The target was a cytochrome c from Shewanella, a small heme protein of the kind that carries electrons.

Target sequence: MAEGEQVYATTCAACHQATGAGIPGAFPSLIGSPVITGPVSGHIEMVMHGKPGTAMQAFSSQLSPRQMAAVITYERNAWGNNSGDAVQAADVANHGQ

The starting design was a helical minibinder of 63 residues: SDDETFLRNLRFHADGIERLLRRHPGNASGDEARALRRFVREFRRAARAGTAEAVRRVRRLGQ

Backbone model:
Amino acid sequence: MAEGEQVYATTCAACHQATGAGIPGAFPSLIGSPVITGPVSGHIEMVMHGKPGTAMQAFSSQLSPRQMAAVITYERNAWGNNSGDAVQAADVANHGQ
Amino acid sequence: SDDETFLRNLRFHADGIERLLRRHPGNASGDEARALRRFVREFRRAARAGTAEAVRRVRRLGQ
Repeated sequence: MAEGEQVYATTCAACHQATGAGIPGAFPSLIGSPVITGPVSGHIEMVMHGKPGTAMQAFSSQLSPRQMAAVITYERNAWGNNSGDAVQAADVANHGQ
Repeated sequence: SDDETFLRNLRFHADGIERLLRRHPGNASGDEARALRRFVREFRRAARAGTAEAVRRVRRLGQ
């Protein structure tokens, strides 16, 4: 959680905000988001490769597998999302294989 | 530092948003496109300034 919160603060929060609420009209909320509350693999895909045609960029070159796992775990359990998931660096490293 | 990492990521975000607006001009409404361009300007301004005050300013943009 601490590493994930730090990665979130430095990498994601400029757009999605510290509250996870995003900015209406510009950046979507992560609170109760289908990506965040849905399958872990879909969440990994979003962070790793972004969403084409949107402002969400691919972070696979900016973040290590460990950092991606940490921030994904943080997002899934922050702001009342409370999935209980703990995503491992291996889950990220093995994604798409 | 955390501030330095934040500022480097602002450049990354600004580049991505500009790419969206250039490559997919219809994906954002007129109001959305204006908001995104504002954030690009503020992100790039903060990255150029490189100060803790600039970081705090950007963190408050959505408030």

The site combined a helical stretch of the target, from Q6 to C15, with loops around I23 to F27 and G53 to Q62. The binder's first helix ran from target Q6 across to Q57 and G53, while its second covered target A14, C15, I23, A26 and F27. All structures and binding outcomes here were computed, and none was checked by experiment.

Computationally, the binder carrying T5I/F39I bound more favorably than the starting design, and both mutations were kept. In helix 1, I5 retained threonine's contact with target T10 while offering a greasier surface. In helix 2, the smaller I39 held target I23 and F27 but let go of A26. The binder's far end also rearranged: R59 lost its hydrogen bond to the target A9 backbone, V58 and L61 met target A14 and I23, and the G62 backbone bonded to target Q17. Either mutation could have been responsible.

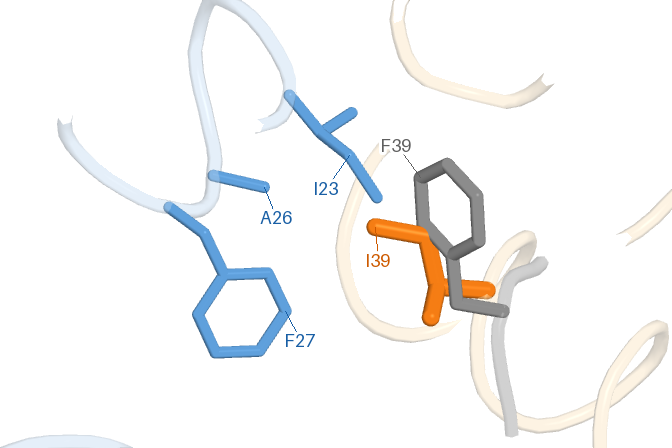
Binder F39I beside target I23, A26 and F27, with the old side chain gray, the new one orange and target residues blue. Throughout, dashed lines are the polar contacts of just the one model drawn; the text goes by what most predictions agree on, which may be fewer bonds.

With N9A in place, predicted binding fell. In helix 1, N9 had hydrogen-bonded to target T11 and the backbone of T10. Alanine, lacking a polar side chain, only grazed them, which probably explained the drop. The bond from binder G62 to target Q17 went too.

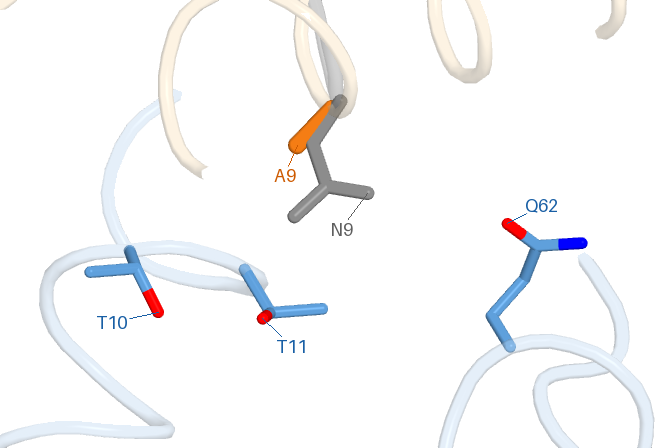
Binder N9A with target T10, T11 and Q62.

Introducing E32D into the binder decreased its predicted affinity. E32, in helix 2, had only brushed target G25 and A26, and the shorter aspartate brushed G25 alone. Such faint contacts hardly accounted for the loss.

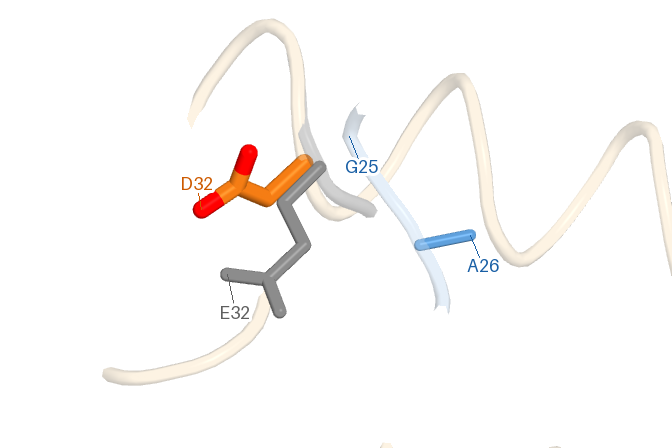
Binder E32D near target G25 and A26.

Computationally, the F43I design bound far less favorably than the best design so far. The helix 2 phenylalanine had rested against target A14 and C15, and with isoleucine the binder could not be placed reliably. A shorter, branched side chain presumably could not replace the ring's broad face.

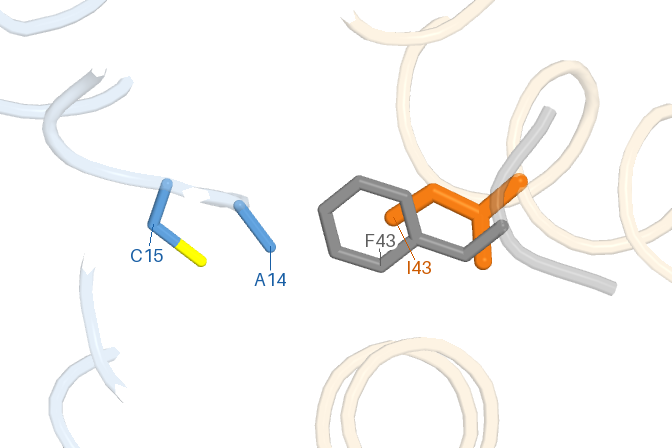
Binder F43I beside target A14 and C15.

With H13N/L20F in helix 1, predicted binding rose, and the pair was carried forward. N13 kept histidine's hydrogen bond to the target T11 backbone, gave up its contacts with C15 and F59, and added a bond to target Q57. F20 covered target G53, T54 and A55 as leucine had, and a flat ring may suit those small residues better. The binder's L61 backbone also gained a bond to target Q17. The two mutations' contributions could not be separated.

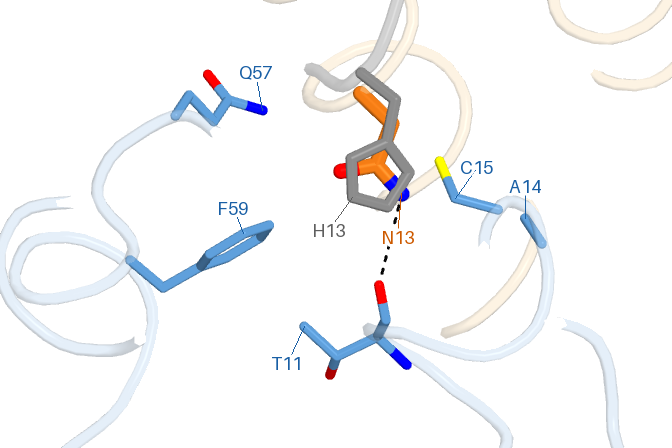
Binder H13N among target T11, A14, C15, Q57 and F59.

Introducing F43R/L61Y sharply decreased predicted affinity and left no trustworthy model of the complex. Binder F43 had covered target A14 and C15, while L61, in the tail, had lain against target I23. A charge on that nonpolar patch at A14 seemed the likelier problem, given the sensitivity to F43I, though the tyrosine may have contributed.

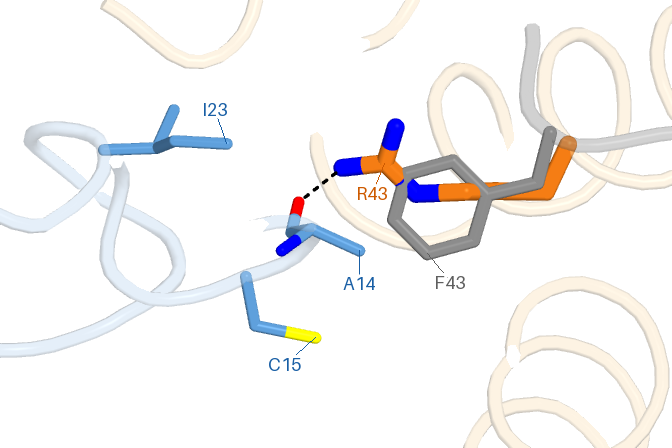
Binder F43R with target A14, C15 and I23.

Computationally, the binder carrying L10M/F20L/A35N bound much worse than the best design so far, and its position became uncertain. L10 in helix 1 had only skimmed target A14, as had A35 in helix 2 with target G25 and A26. Leucine at binder position 20 had been accommodated earlier, so that reversion alone seemed unlikely to explain the collapse.

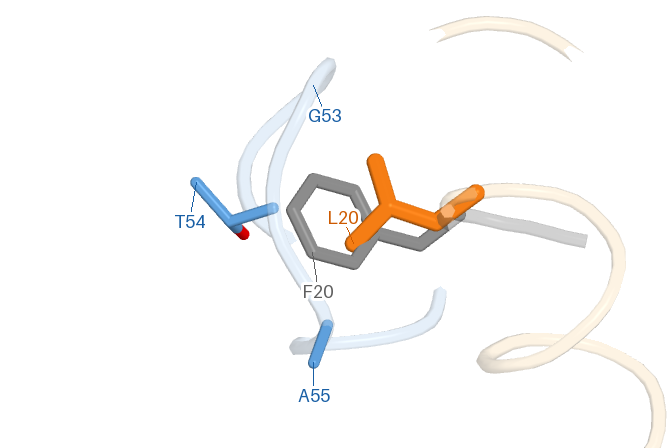
Binder F20L against target G53, T54 and A55.

With R19L in place, modelled binding weakened. The helix 1 arginine had hydrogen-bonded to target Q57, whereas leucine made no lasting contact. The binder's G16 backbone picked up a bond to that glutamine, apparently too little to replace the long polar side chain.

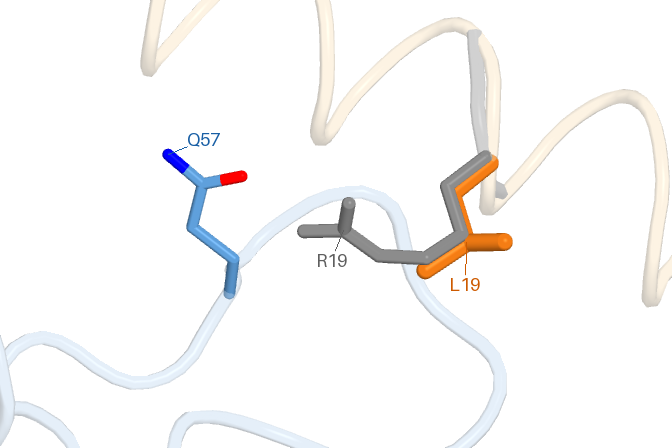
Binder R19L and target Q57.

Introducing A35L increased predicted affinity, making this the best design so far. Where alanine had scarcely reached target G25 and A26, leucine extended from helix 2 to settle against both. The added nonpolar contact probably outweighed the loss of the bond between the binder's L61 backbone and target Q17.

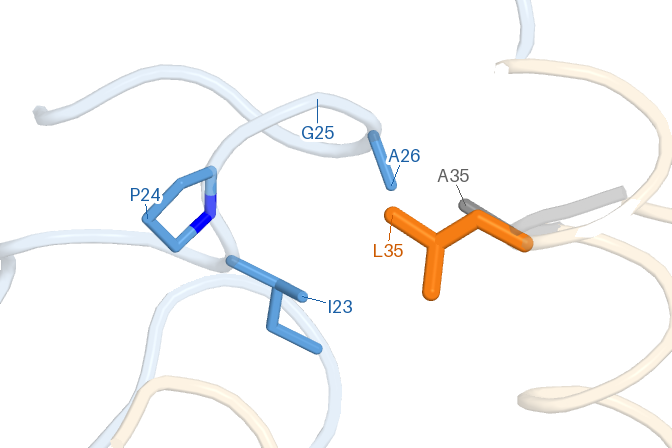
Binder A35L beside target I23, P24, G25 and A26.

Computationally, the V58F design bound far less favorably. In helix 3, V58 had nestled against target A14 while its backbone bonded to target Q17. Phenylalanine kept only a glancing contact with that glutamine, and binder L61 came away from target I23. The ring was probably too bulky and displaced the tail.

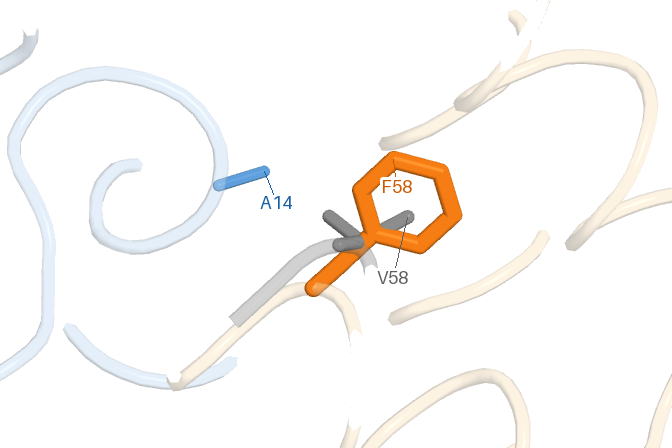
Binder V58F next to target A14.

With H24Y/N27R in the loop after helix 1, predicted binding fell. Y24 kept histidine's contact with target G53 and added a hydrogen bond to its backbone, while R27 preserved the bond asparagine had made there. The contacts did not explain the decline, and an extra hydrogen bond was clearly no guarantee of improvement.

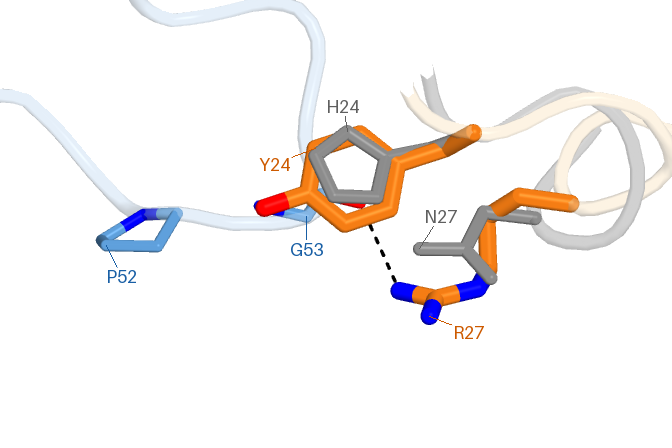
Binder H24Y/N27R near target P52 and G53.

Introducing F6R/F20L greatly decreased computed affinity. In helix 1, F6 had lain across target T10 and A14, but arginine merely grazed target A9 and T10. L20 still covered target G53 to A55. Binder F12 and N13 lost their hydrogen bonds to target Q57, and N13 also lost its bond to target T11, suggesting that removing both rings loosened the helix between them.

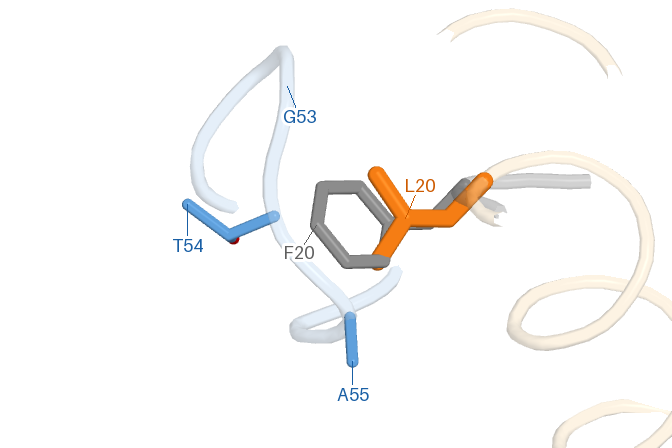
Binder F20L alongside target G53, T54 and A55.

Computationally, E32D, now in the binder containing L35, again bound unfavorably compared with the best design so far. This time aspartate sat against target G25, but binder V58 lost its backbone bond to target Q17 and L61 left target I23. Those distant losses may have outweighed the closer local fit.

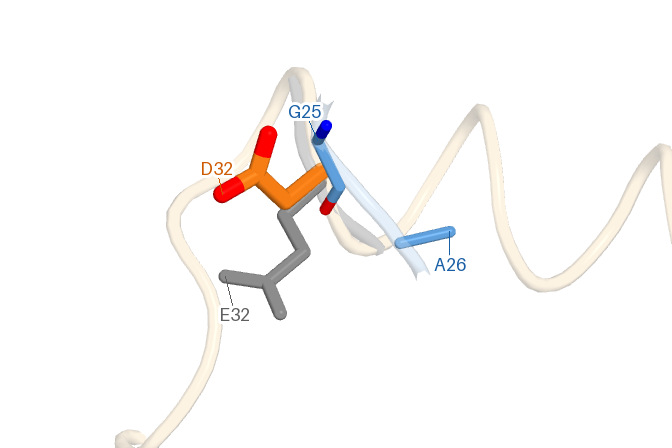
Binder E32D with target G25 and A26.

With F20W/L61R in place, predicted binding fell steeply. W20 still covered target G53 to A55, and R61 touched target Q17 as well as I23. However, binder H24 and N27 both disengaged from target G53, and N13 lost its bond to target Q57. The larger indole may have crowded the neighboring binder loop, although the arginine could not be excluded as a cause.

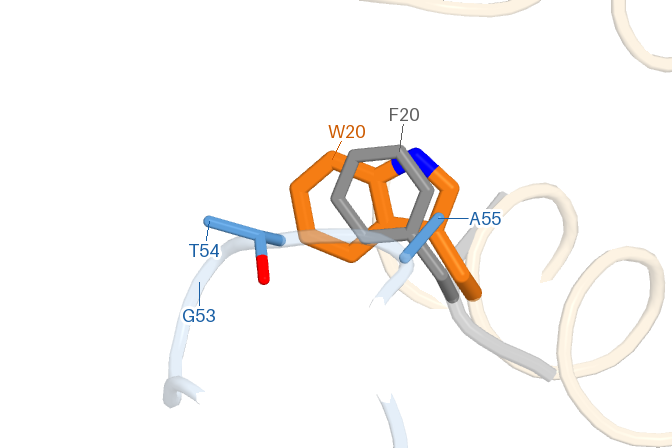
Binder F20W against target G53, T54 and A55.

Introducing I39M/G62Q greatly reduced predicted affinity, and no dependable binding arrangement emerged. Binder I39 had contacted target I23 and F27, and G62 in the tail had bonded through its backbone to target Q17. Glycine may have allowed a close approach that glutamine could not, or methionine may have fitted poorly.

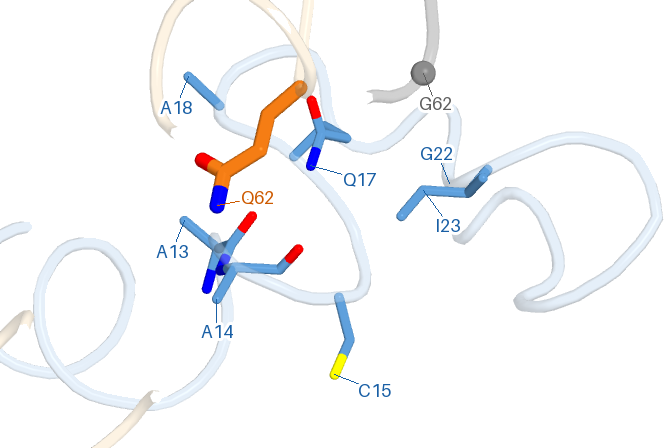
Binder G62Q, with the variant laid onto the earlier design's pose, near target A14, C15, Q17 and I23.

Computationally, the binder carrying F12W/H24Y bound less favorably than the best design so far. In helix 1, W12 retained the contacts with target Q57, F59 and Q62 but lost phenylalanine's backbone bond to Q57, and binder N9 sat less snugly on target T11. Y24 still met target G53. The bigger ring at position 12 may have nudged the helix, though H24Y had also featured in an earlier decline.

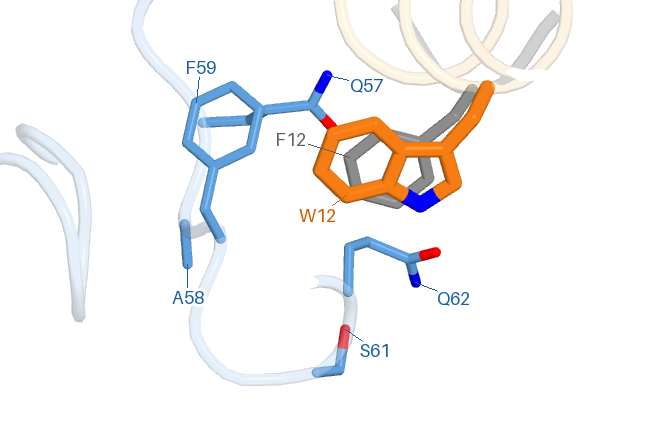
Binder F12W among target Q57, A58, F59, S61 and Q62.

With G16Q/L36I/G62Q in place, predicted binding dropped sharply, and the complex could not be modelled with confidence. G16 in helix 1 had lain just within reach of target Q57, L36 in helix 2 had covered target A26 and F27, and G62 had bonded to target Q17. Crowding at either glycine, or the altered branching at position 36, could have been to blame.

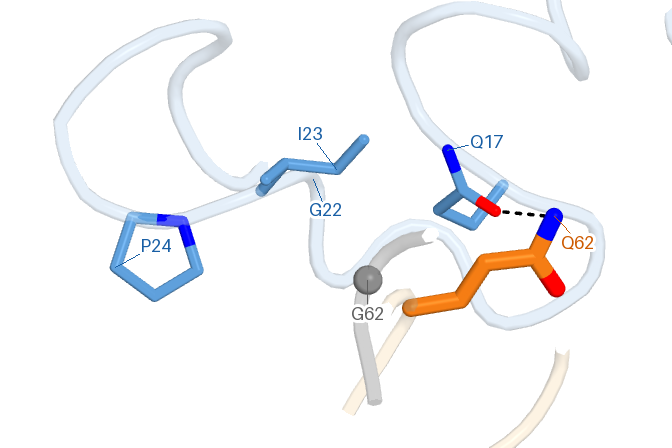
Binder G62Q near target Q17, G22, I23 and P24.

Introducing L36V/F43M decreased expected affinity by a wide margin, again leaving the binder's placement unresolved. Both mutations trimmed the hydrophobic face of helix 2, which had met target A26 and F27 through L36, and target A14 and C15 through F43. The result fitted a need for the ring at 43, without isolating it.

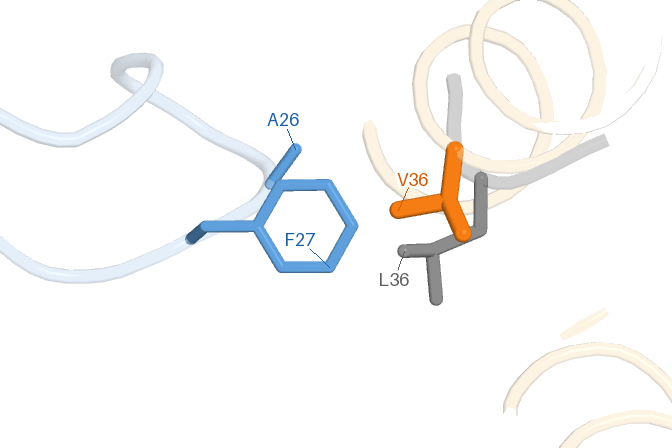
Binder L36V beside target A26 and F27.

Computationally, the D2L/L36M/V55A design bound more favorably than the best design so far, and all three mutations were kept. At the start of helix 1, L2 gave up aspartate's hydrogen bond to target Q6 but stayed against Q6 and T10. M36 touched target A26 without reaching F27, and position 55 in helix 3 made no persistent contact either way. Binder N9, N13 and V58 also lost interactions with target T11, Q57 and A14, respectively. The contacts did not explain the gain, although removing a partly buried charge at position 2 may have helped.

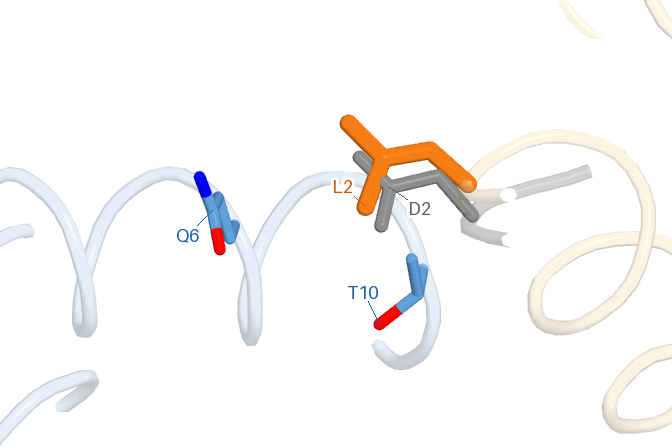
Binder D2L with target Q6 and T10.

That last design was the best overall. It carried D2L/T5I/H13N/L20F/A35L/L36M/F39I/V55A, had a confidently modelled interface, and was predicted to bind far better than the starting design.

Final sequence: SLDEIFLRNLRFNADGIERFLRRHPGNASGDEARLMRRIVREFRRAARAGTAEAARRVRRLGQ

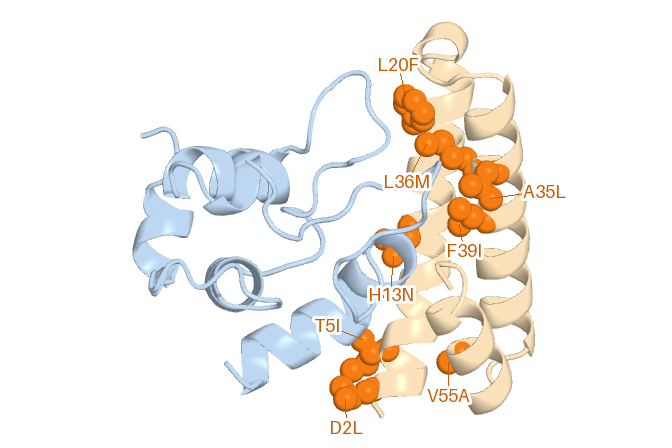
The final complex, with the target pale blue, the binder pale orange and side chains that differ from the start as orange spheres.

Overall, the predictions favored a closely fitted hydrophobic face on the binder. Phenylalanines carried much of it: F43 over target A14 and C15, F6 over target T10 and A14, F12 against target Q57, F59 and Q62, and F20 across target G53 to A55. Aliphatic side chains completed it, with L2 and I5 near target T10, and I17, L35, M36 and I39 along the target's I23 to F27 loop. The favored polar contacts ran from binder N9, N13 and N27 to the target backbone, from R19 to target Q57, and from the G62 backbone to target Q17.

Single mutations gave the clearest guidance: the predictions favored leucine at binder position 35 and keeping N9, R19, E32, F43 and the compact V58. Combined mutations argued more tentatively against tryptophan at 12 or 20, arginine in place of interface hydrophobics, tyrosine at 24, beta-branched residues at 36, and glutamine in place of G16 or G62.